# Mutating a minibinder against an RNA 2',3'-cyclic phosphodiesterase

An arginine on a loop of the target offers a binder two things at once: a positive charge to pair with and a long, flat-tipped side chain to lean against. It belongs to an RNA 2',3'-cyclic phosphodiesterase from Bacillaceae, and it lies in a site that also holds several lysines and aromatic rings.

Target sequence: MNHYFIGIPVSEPIRQELVSMQEELKQHMEYKVWTEVEDFHITLKFLGGCSDERIESLLSDLLHRHWPAPFPLQIGPAGFFGNPVKPRVFHAEVSLPASLEEMKSLVEECGKSQGFPNENRKYYPHITLAKKQAEGKSPLLEEGAEPGILQERLEMMVERVNVYKIHPEQKPKYECIAAIPLRIKE

Starting design, a helical minibinder of 66 residues: MLTEAELRKIFEIFDELWEKIEDPGEKEALDQFIDRLLAMDWDPEDLREVFEEFLEEEGLYDLINQ

Computed backbone of the complex, before any changes:
């Protein structure tokens, strides 16, 4: 059974900046998984394993929703989850403007109408850079010594919502099976 | 609300499970569950129930008894 998720793609300029963050982190840390540049994304909703028919029904619902107009997000600085010395996950932080909250709510409504579990917990958008079994020591631990690239704040326009199919044995592993453009006003 | 200590313990459990899983699809399913966990603010009781359901659906339940 194939696994799917709904997410926001990362634009090409931002992808290149995230790769630069990864290259800086690699000078301090080793991880089992470094996100492939083509796989960078912001997850909106995990769908899990489901049939093609169920995905097609969800896609139809998503296409007919009234999405917000394209909107900016702040990306960065670098952050982490887990042990501050050896974080389990490094990520780029993502802002949560009202338009992203609205988009998240619409995604949840579509999921609920299609029988997916509803998620009403507080949402923490982020872009995973590296994960699993850290070695080394975090460059964010020492105040005032953080590399500048890890402190950058970038702006990205959100212009679409994607549905991704997961291919566990491939790199990159996420296939965009639908891209839903946000409406440009006028 | 997961504390840092709770999150570290959860990561240890997930990493141990990940090492025991041989099937790439099951490893990816666990990774996706972890990604889902990190995107939200969880109550520990809810997380435990949801994780147990996940393990049953993926056929991984027997691996948590070490």
């Amino acid at each position: 059974m194939n696994h799917y998720f709904i997410g926001i793609p990362v634009s090409e300029p931002i992808r290149q900046e995230l790769v630069s963050m990864q290259e800086e982190l690699k000078q301090h840390m080793e991880y089992k998984v470094w996100t492939e540049v083509e796989d960078f994304h912001i997850t909106l909703k995990f769908l899990g394993g489901c049939s093609d028919e169920r995905i097609e029904s969800l896609l139809s619902d998503l296409l007919h929703r009234h999405w917000p107009a394209p909107f900016p997000l702040q990306i960065g600085p670098a952050g982490f989850f887990g042990n501050p010395v050896k974080p389990r996950v490094f990520h780029a932080e993502v802002s949560l403007p009202a338009s992203l909250e609205e988009m998240k709510s619409l995604v949840e409504e579509c999921g609920k109408s299609q029988g997916f579990p509803n998620e009403n917990r507080k949402y923490y958008p982020h872009i995973t850079l590296a994960k699993k079994q850290a070695e080394g020591k975090s460059p964010l631990l020492e105040e005032g010594a953080e590399p500048g690239i890890l402190q950058e704040r970038l702006e990205m326009m959100v212009e679409r919502v994607n549905v991704y199919k997961i291919h566990p044995e491939q790199k990159p592993k996420y296939e965009c099976i639908a891209a839903i453009p946000l409406r440009i006003k006028e | 609300m997961l504390t840092e200590a709770e999150l570290r313990k959860i990561f240890e459990i997930f990493d141990e499970l990940w090492e025991k899983i041989e099937d790439p699809g099951e490893k990816e399913a666990l990774d996706q569950f972890i990604d889902r966990l990190l995107a939200m603010d969880w109550d520990p009781e809810d997380l435990r129930e949801v994780f147990e359901e996940f393990l049953e659906e993926e056929g991984l339940y027997d691996l948590i008894n070490q």

All structures and outcomes here are computed rather than measured, so real binding may differ. Each round mutates the binder and compares the result with the parent sequence, meaning the best design so far.

## Round 1: p.Trp42Phe and p.Val50Glu

The binder's Trp42, in the loop between helices 2 and 3, rests against the target's Arg121, while Val50 on helix 3 only grazes it. With phenylalanine and glutamate in these places, predicted affinity rises, and the variant becomes the parent sequence.

Phe42 keeps the contact, and Glu50 forms a salt bridge with Arg121. Elsewhere, binder Arg36 pairs with target Glu119, and binder Met1 and Met40 reach target Tyr124 and Tyr123, respectively. The added charge pairing is a plausible cause, but neither mutation can be credited alone.

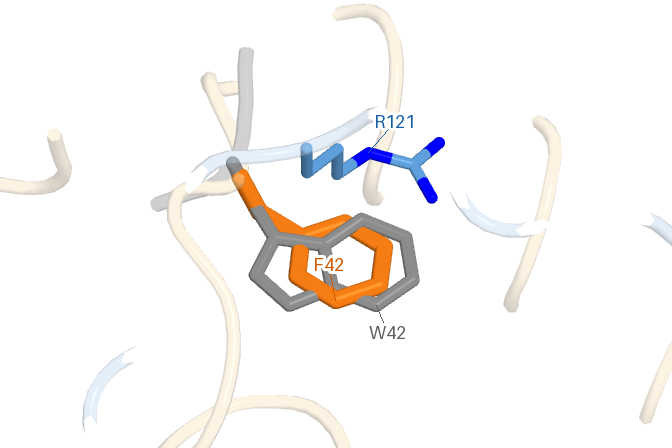
The p.Trp42Phe mutation beside target Arg121, with the old side chain in gray, the new one in orange and target residues in blue. Here and below, any dashes link polar atoms that lie close in one sampled model; a bond that most other predictions lack is treated as absent in the text.

## Round 2: p.Asp15Leu

Asp15, on binder helix 1, lies against target Arg88 and makes a salt bridge with it. Leucine is predicted to weaken binding greatly, and the parent sequence stays.

The variant cannot be placed on the target with confidence. Leucine is similar in size but uncharged, so it probably leaves Arg88 without a partner.

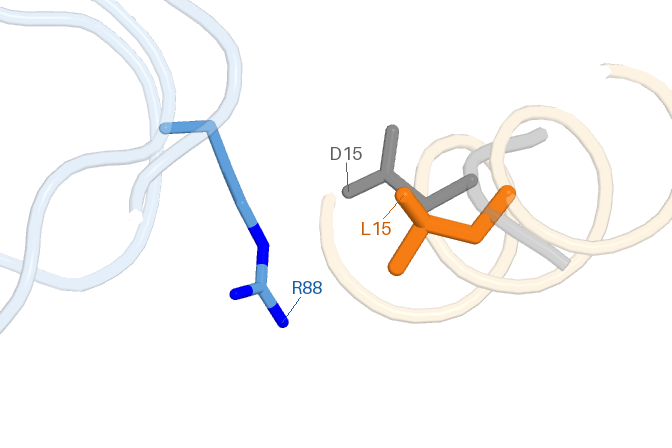
The p.Asp15Leu mutation and target Arg88.

## Round 3: p.Asp41Arg and p.Glu50Asp

The binder's loop residue Asp41 touches target Lys122 and Tyr124, and its backbone hydrogen-bonds to that of Lys122. Glu50 pairs with target Arg121. When they become arginine and aspartate, computed binding goes down sharply, so both mutations are dropped.

Asp50 retains the salt bridge. Arg41 keeps its contacts and adds a hydrogen bond to Tyr124, but brings a positive charge close to Lys122, while binder Met40 loses target Tyr123. Repulsion may outweigh the new bond, although the shorter acid at position 50 could also contribute.

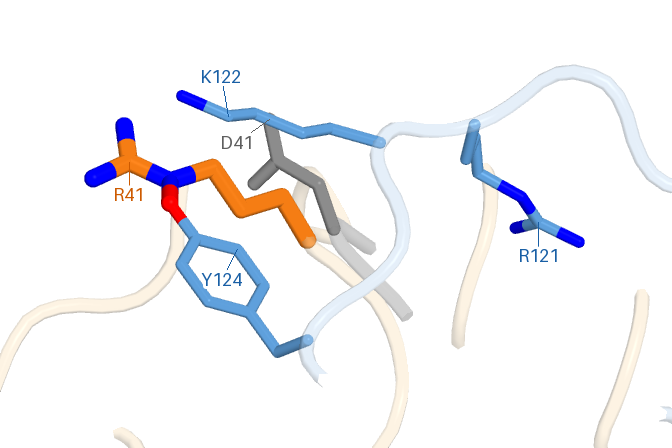
The p.Asp41Arg mutation with target Arg121, Lys122 and Tyr124.

## Round 4: p.Arg8Asp

Arg8, on binder helix 1, leans on Asn83 in a target loop. Reversing its charge leaves predicted affinity about the same, and the parent sequence keeps its arginine.

Asp8 hardly reaches Asn83, and binder Met1 loses target Tyr124. These contacts seem to contribute little in this design.

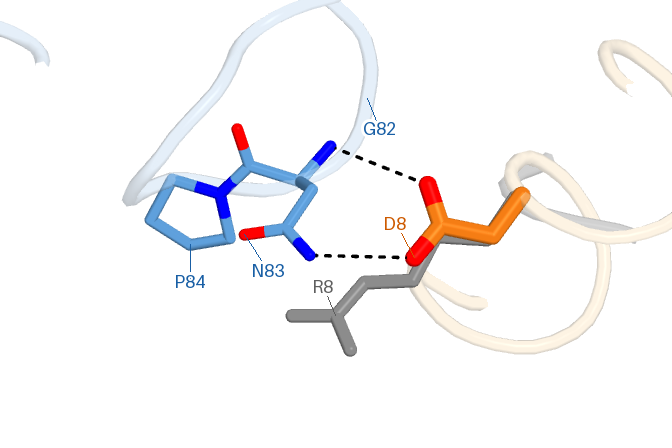
The p.Arg8Asp mutation with target Gly82, Asn83 and Pro84.

## Round 5: p.Phe42Leu

The ring of binder Phe42 sits against target Arg121. With leucine there, the design is expected to be a much weaker binder and is set aside.

No reliable bound arrangement emerges. An aromatic face can attract arginine's charged tip, which leucine cannot do. The ring may also support the shape of the binder's loop.

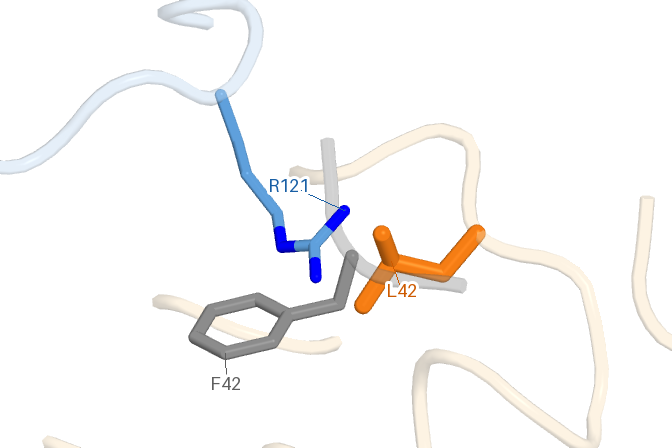
The p.Phe42Leu mutation and target Arg121.

## Round 6: p.Leu38Trp and p.Asp41Gln

Leu38, on binder helix 2, fits against target Phe81 and Val89, and Asp41 lies along target Lys122 and Tyr124. Substituting tryptophan and glutamine makes predicted affinity fall steeply. Neither is kept.

The binder's position becomes uncertain. Tryptophan may be too bulky for the hydrophobic patch, and glutamine removes a negative charge near a lysine. Either or both could be responsible.

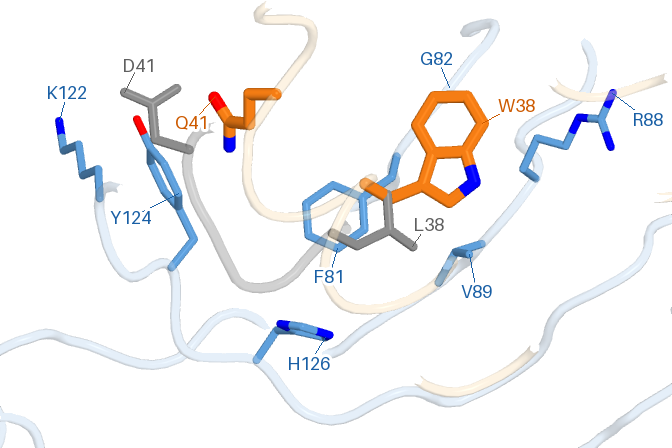
The p.Leu38Trp and p.Asp41Gln mutations with target residues including Phe81, Val89, Lys122 and Tyr124.

## Round 7: p.Asp41Trp

Here binder Asp41, the neighbor of target Lys122 and Tyr124, changes alone to tryptophan. Computed binding goes down, and the aspartate stays.

Trp41 preserves the backbone bond and its contact with Lys122, but no longer touches Tyr124. A small acid appears to suit this positively charged loop better than a large ring does.

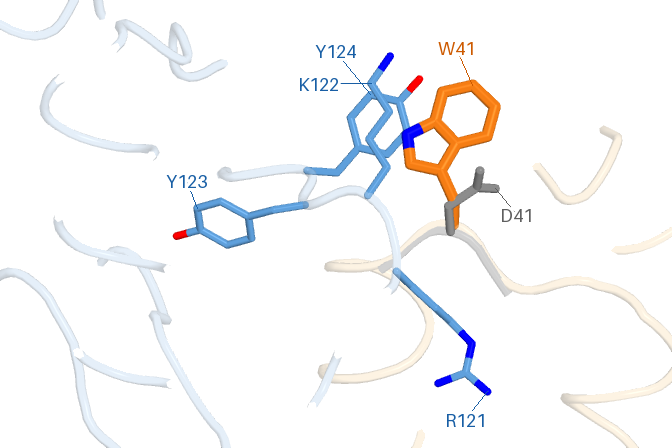
The p.Asp41Trp mutation beside the target stretch from Arg121 to Tyr124.

## Round 8: p.Asp31Gly

Asp31, on binder helix 2, forms a salt bridge with target Lys132. Glycine is predicted to weaken binding severely and is not carried forward.

The prediction offers no trustworthy placement for this variant. Glycine removes the charge and also tends to loosen helices, so it may disturb both the pairing and the helix that presents it.

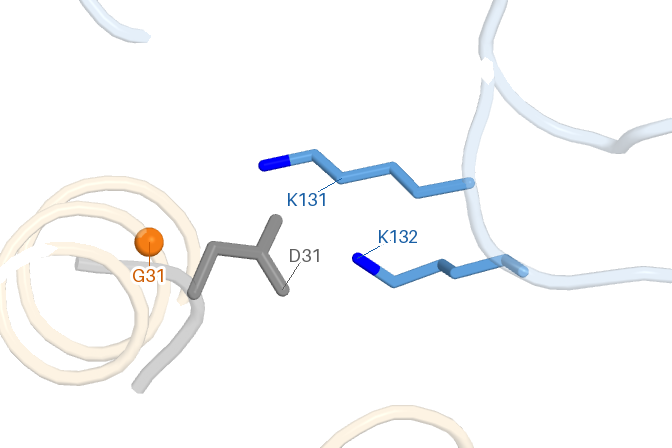
The p.Asp31Gly variant laid onto the parent's pose, with target Lys131 and Lys132.

## Round 9: p.Glu58Tyr

In the current parent sequence, Glu58 on helix 3 only brushes His3, on a target strand. The tyrosine variant is expected to be a stronger binder and takes over as the parent sequence.

Tyr58 hydrogen-bonds to His3. Its long, fairly rigid side chain probably holds a polar group within reach more steadily than the flexible glutamate does.

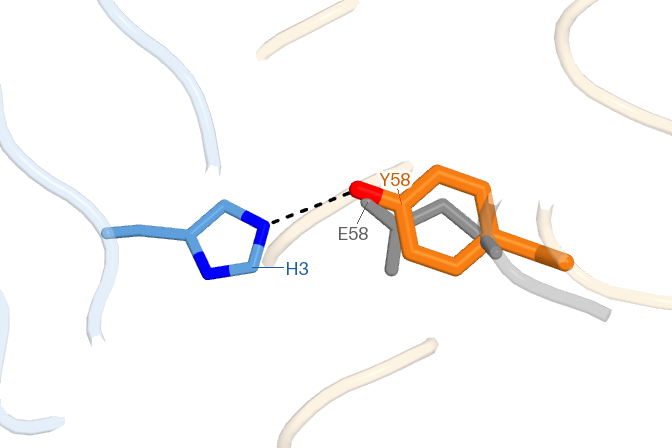
The p.Glu58Tyr mutation and target His3.

## Round 10: p.Phe42Asp

Binder Phe42, still resting on target Arg121, is exchanged for aspartate. Predicted affinity falls a long way, so the phenylalanine remains.

Again the binder finds no dependable position. An acid beside an arginine looks attractive, but binder Asp46 and Glu50 already pair with this one. As with leucine, the missing ring is the likely problem.

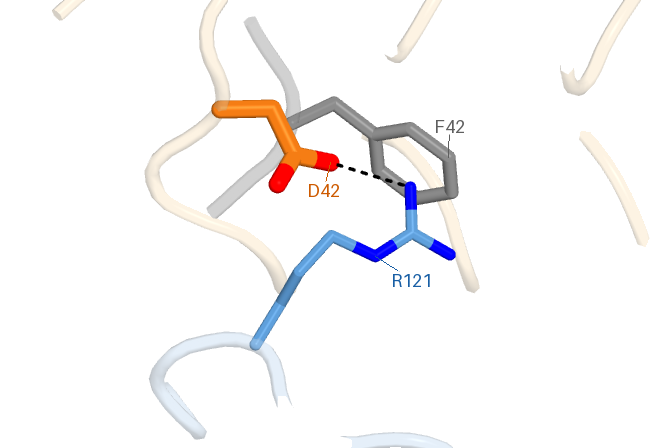
The p.Phe42Asp mutation and target Arg121.

## Round 11: p.Leu38Met and p.Asp41Thr

Binder Leu38 now contacts target Phe81, and Asp41 still meets target Lys122 and Tyr124. With methionine and threonine, computed binding goes down heavily, and the parent sequence is unchanged.

The modelled complex is too uncertain for its contacts to be read. Losing the acid at position 41 fits the earlier results, but methionine's share of the effect cannot be separated.

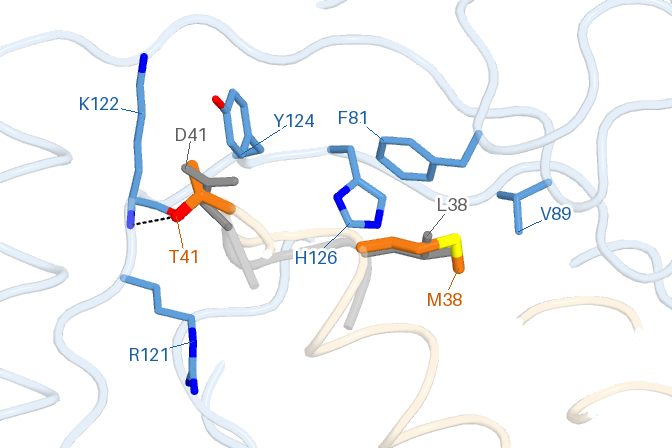
The p.Leu38Met and p.Asp41Thr mutations with target residues including Phe81, Val89, Lys122 and Tyr124.

## Round 12: p.Met40Tyr

Met40, in the binder loop after helix 2, touches target Glu119, Arg121 and Tyr123. Tyrosine is predicted to strengthen binding, and this variant becomes the parent sequence.

Tyr40 keeps those neighbors, reaches target Phe46 and Lys104, and hydrogen-bonds to Lys104 and the backbone of target Leu44. Binder Asp15 loses its close packing with target Arg88, though their salt bridge persists. The spot seems to suit a ring that fills space and ends in a hydroxyl, offering hydrogen bonds that methionine does not make.

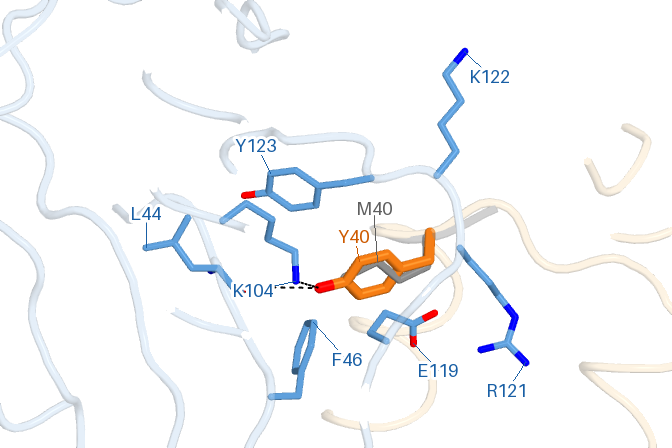
The p.Met40Tyr mutation among target residues including Leu44, Phe46, Lys104, Glu119, Arg121 and Tyr123.

## Round 13: p.Ala39Ser

Ala39, at the end of binder helix 2, touches target Phe46 and shares a backbone hydrogen bond with target Tyr124. Computed binding holds roughly level with serine, which is not adopted.

Ser39 preserves both interactions. Its hydroxyl gains no target partner, so the two small side chains appear interchangeable.

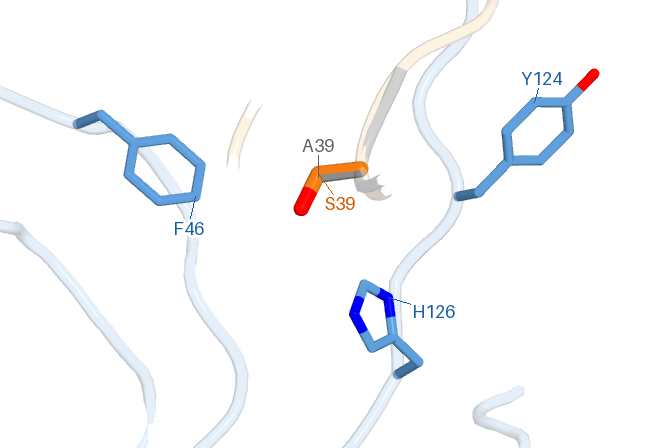
The p.Ala39Ser mutation with target Phe46, Tyr124 and His126.

## Round 14: p.Asp31Gly

Glycine again replaces binder Asp31, the salt-bridge partner of target Lys132, now with Tyr40 and Tyr58 present. The result is expected to be a far weaker binder and is discarded.

This time the binder shifts on the target, and Gly31 only skims target Lys131. Binder Arg8 loses the hydrogen bond it makes to target Asn83 in the parent, and binder Ala39 leaves target Phe46. Asp31 may therefore help hold the whole binder in register.

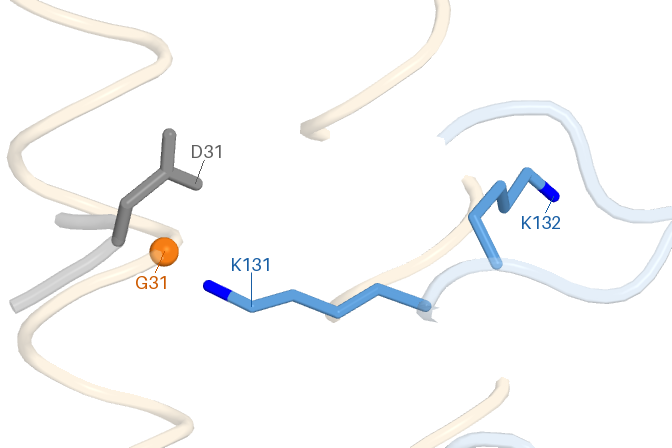
The p.Asp31Gly mutation with target Lys131 and Lys132.

## Round 15: p.Arg8Lys

Binder Arg8 both touches and hydrogen-bonds to target Asn83. With lysine, predicted affinity falls, and the arginine is retained.

Lys8 makes no lasting contact with the target. The lost bond might matter, but aspartate was tolerated here in an earlier parent, so the contacts do not fully explain the result.

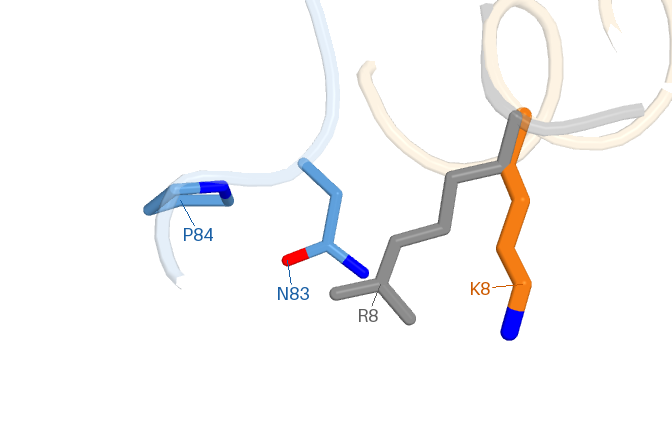
The p.Arg8Lys mutation with target Asn83 and Pro84.

## Round 16: p.Glu4Arg and p.Phe42Met

Glu4, on binder helix 1, rests on target Pro84, and Phe42 on target Arg121. Changing them to arginine and methionine is predicted to weaken binding, so the parent sequence stands.

Arg4 scarcely meets Pro84, Met42 maintains contact with Arg121, and binder Asp15 settles back against target Arg88. The loss agrees with a preference for a ring at position 42, though Arg4 may be partly or wholly responsible.

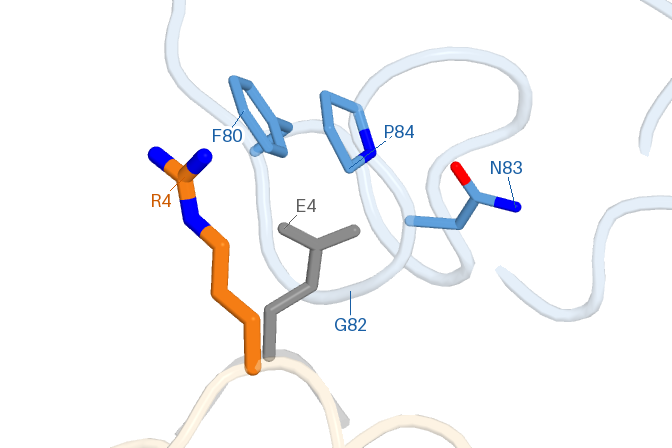
The p.Glu4Arg mutation with target Phe80, Gly82, Asn83 and Pro84.

## Round 17: p.Asp41Pro

Proline replaces binder Asp41, which contacts target Tyr124 and bonds backbone to backbone with target Lys122. Computed binding goes down, and the mutation is left behind.

Pro41 touches only Tyr124. Proline has no backbone NH to donate and no charge, which probably explains the separation from Lys122. Binder Tyr40 also loses its hydrogen bond to target Lys104, while binder Asp15 regains close contact with target Arg88.

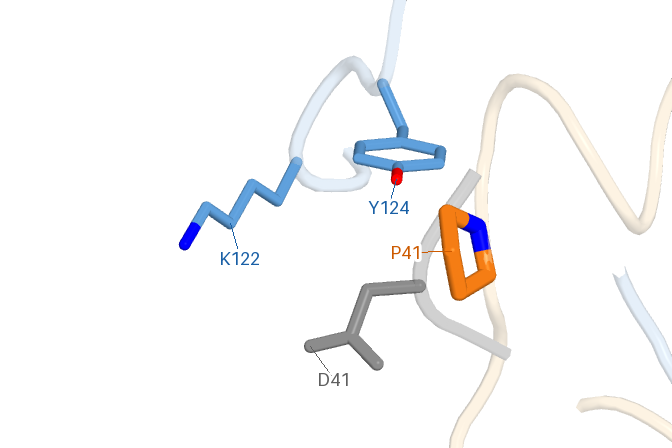
The p.Asp41Pro mutation with target Lys122 and Tyr124.

## Round 18: p.Glu4Asn

Binder Glu4, next to target Pro84, changes alone to asparagine. Predicted affinity is essentially unchanged, and the parent sequence is kept.

Asn4 lies against target Gly82 instead, and binder Arg8 loses its hydrogen bond to target Asn83. This edge of the interface seems able to rearrange at little cost.

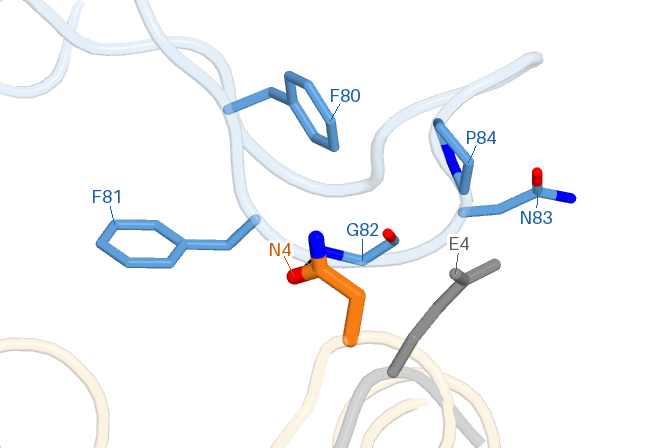
The p.Glu4Asn mutation beside the target stretch from Phe80 to Pro84.

## The final design

The best design is the one from round 12, carrying p.Met40Tyr, p.Trp42Phe, p.Val50Glu and p.Glu58Tyr. It has a confidently modelled interface and is expected to be a much stronger binder than the starting design.

Final sequence: MLTEAELRKIFEIFDELWEKIEDPGEKEALDQFIDRLLAYDFDPEDLREEFEEFLEEYGLYDLINQ

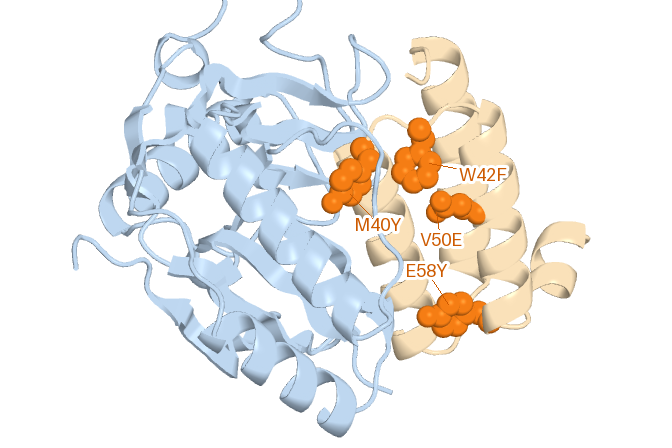
The whole final complex, with the target in pale blue, the binder in pale orange and the side chains that differ from the start as orange spheres.

## What this target wants from a binder

The predictions favor acids facing the target's positive charges: binder Asp15 at Arg88, Asp31 at Lys132 and Asp41 beside Lys122. Around target Arg121, they favor the ring of Phe42 together with Asp46 and Glu50, although the separate value of those acids is unknown. Tyrosine is preferred at binder position 40, where it bonds to target Leu44 and Lys104, and at position 58, where it reaches target His3.

Binder position 39 accepts alanine or serine, and position 4 glutamate or asparagine, while position 8 gives mixed results. Leu38 is prudent to keep against target Phe81, though it is never changed alone. The predictions argue against removing the acids at positions 15, 31 and 41, against giving up the ring at 42, and against a proline that breaks the loop's backbone bond to target Lys122.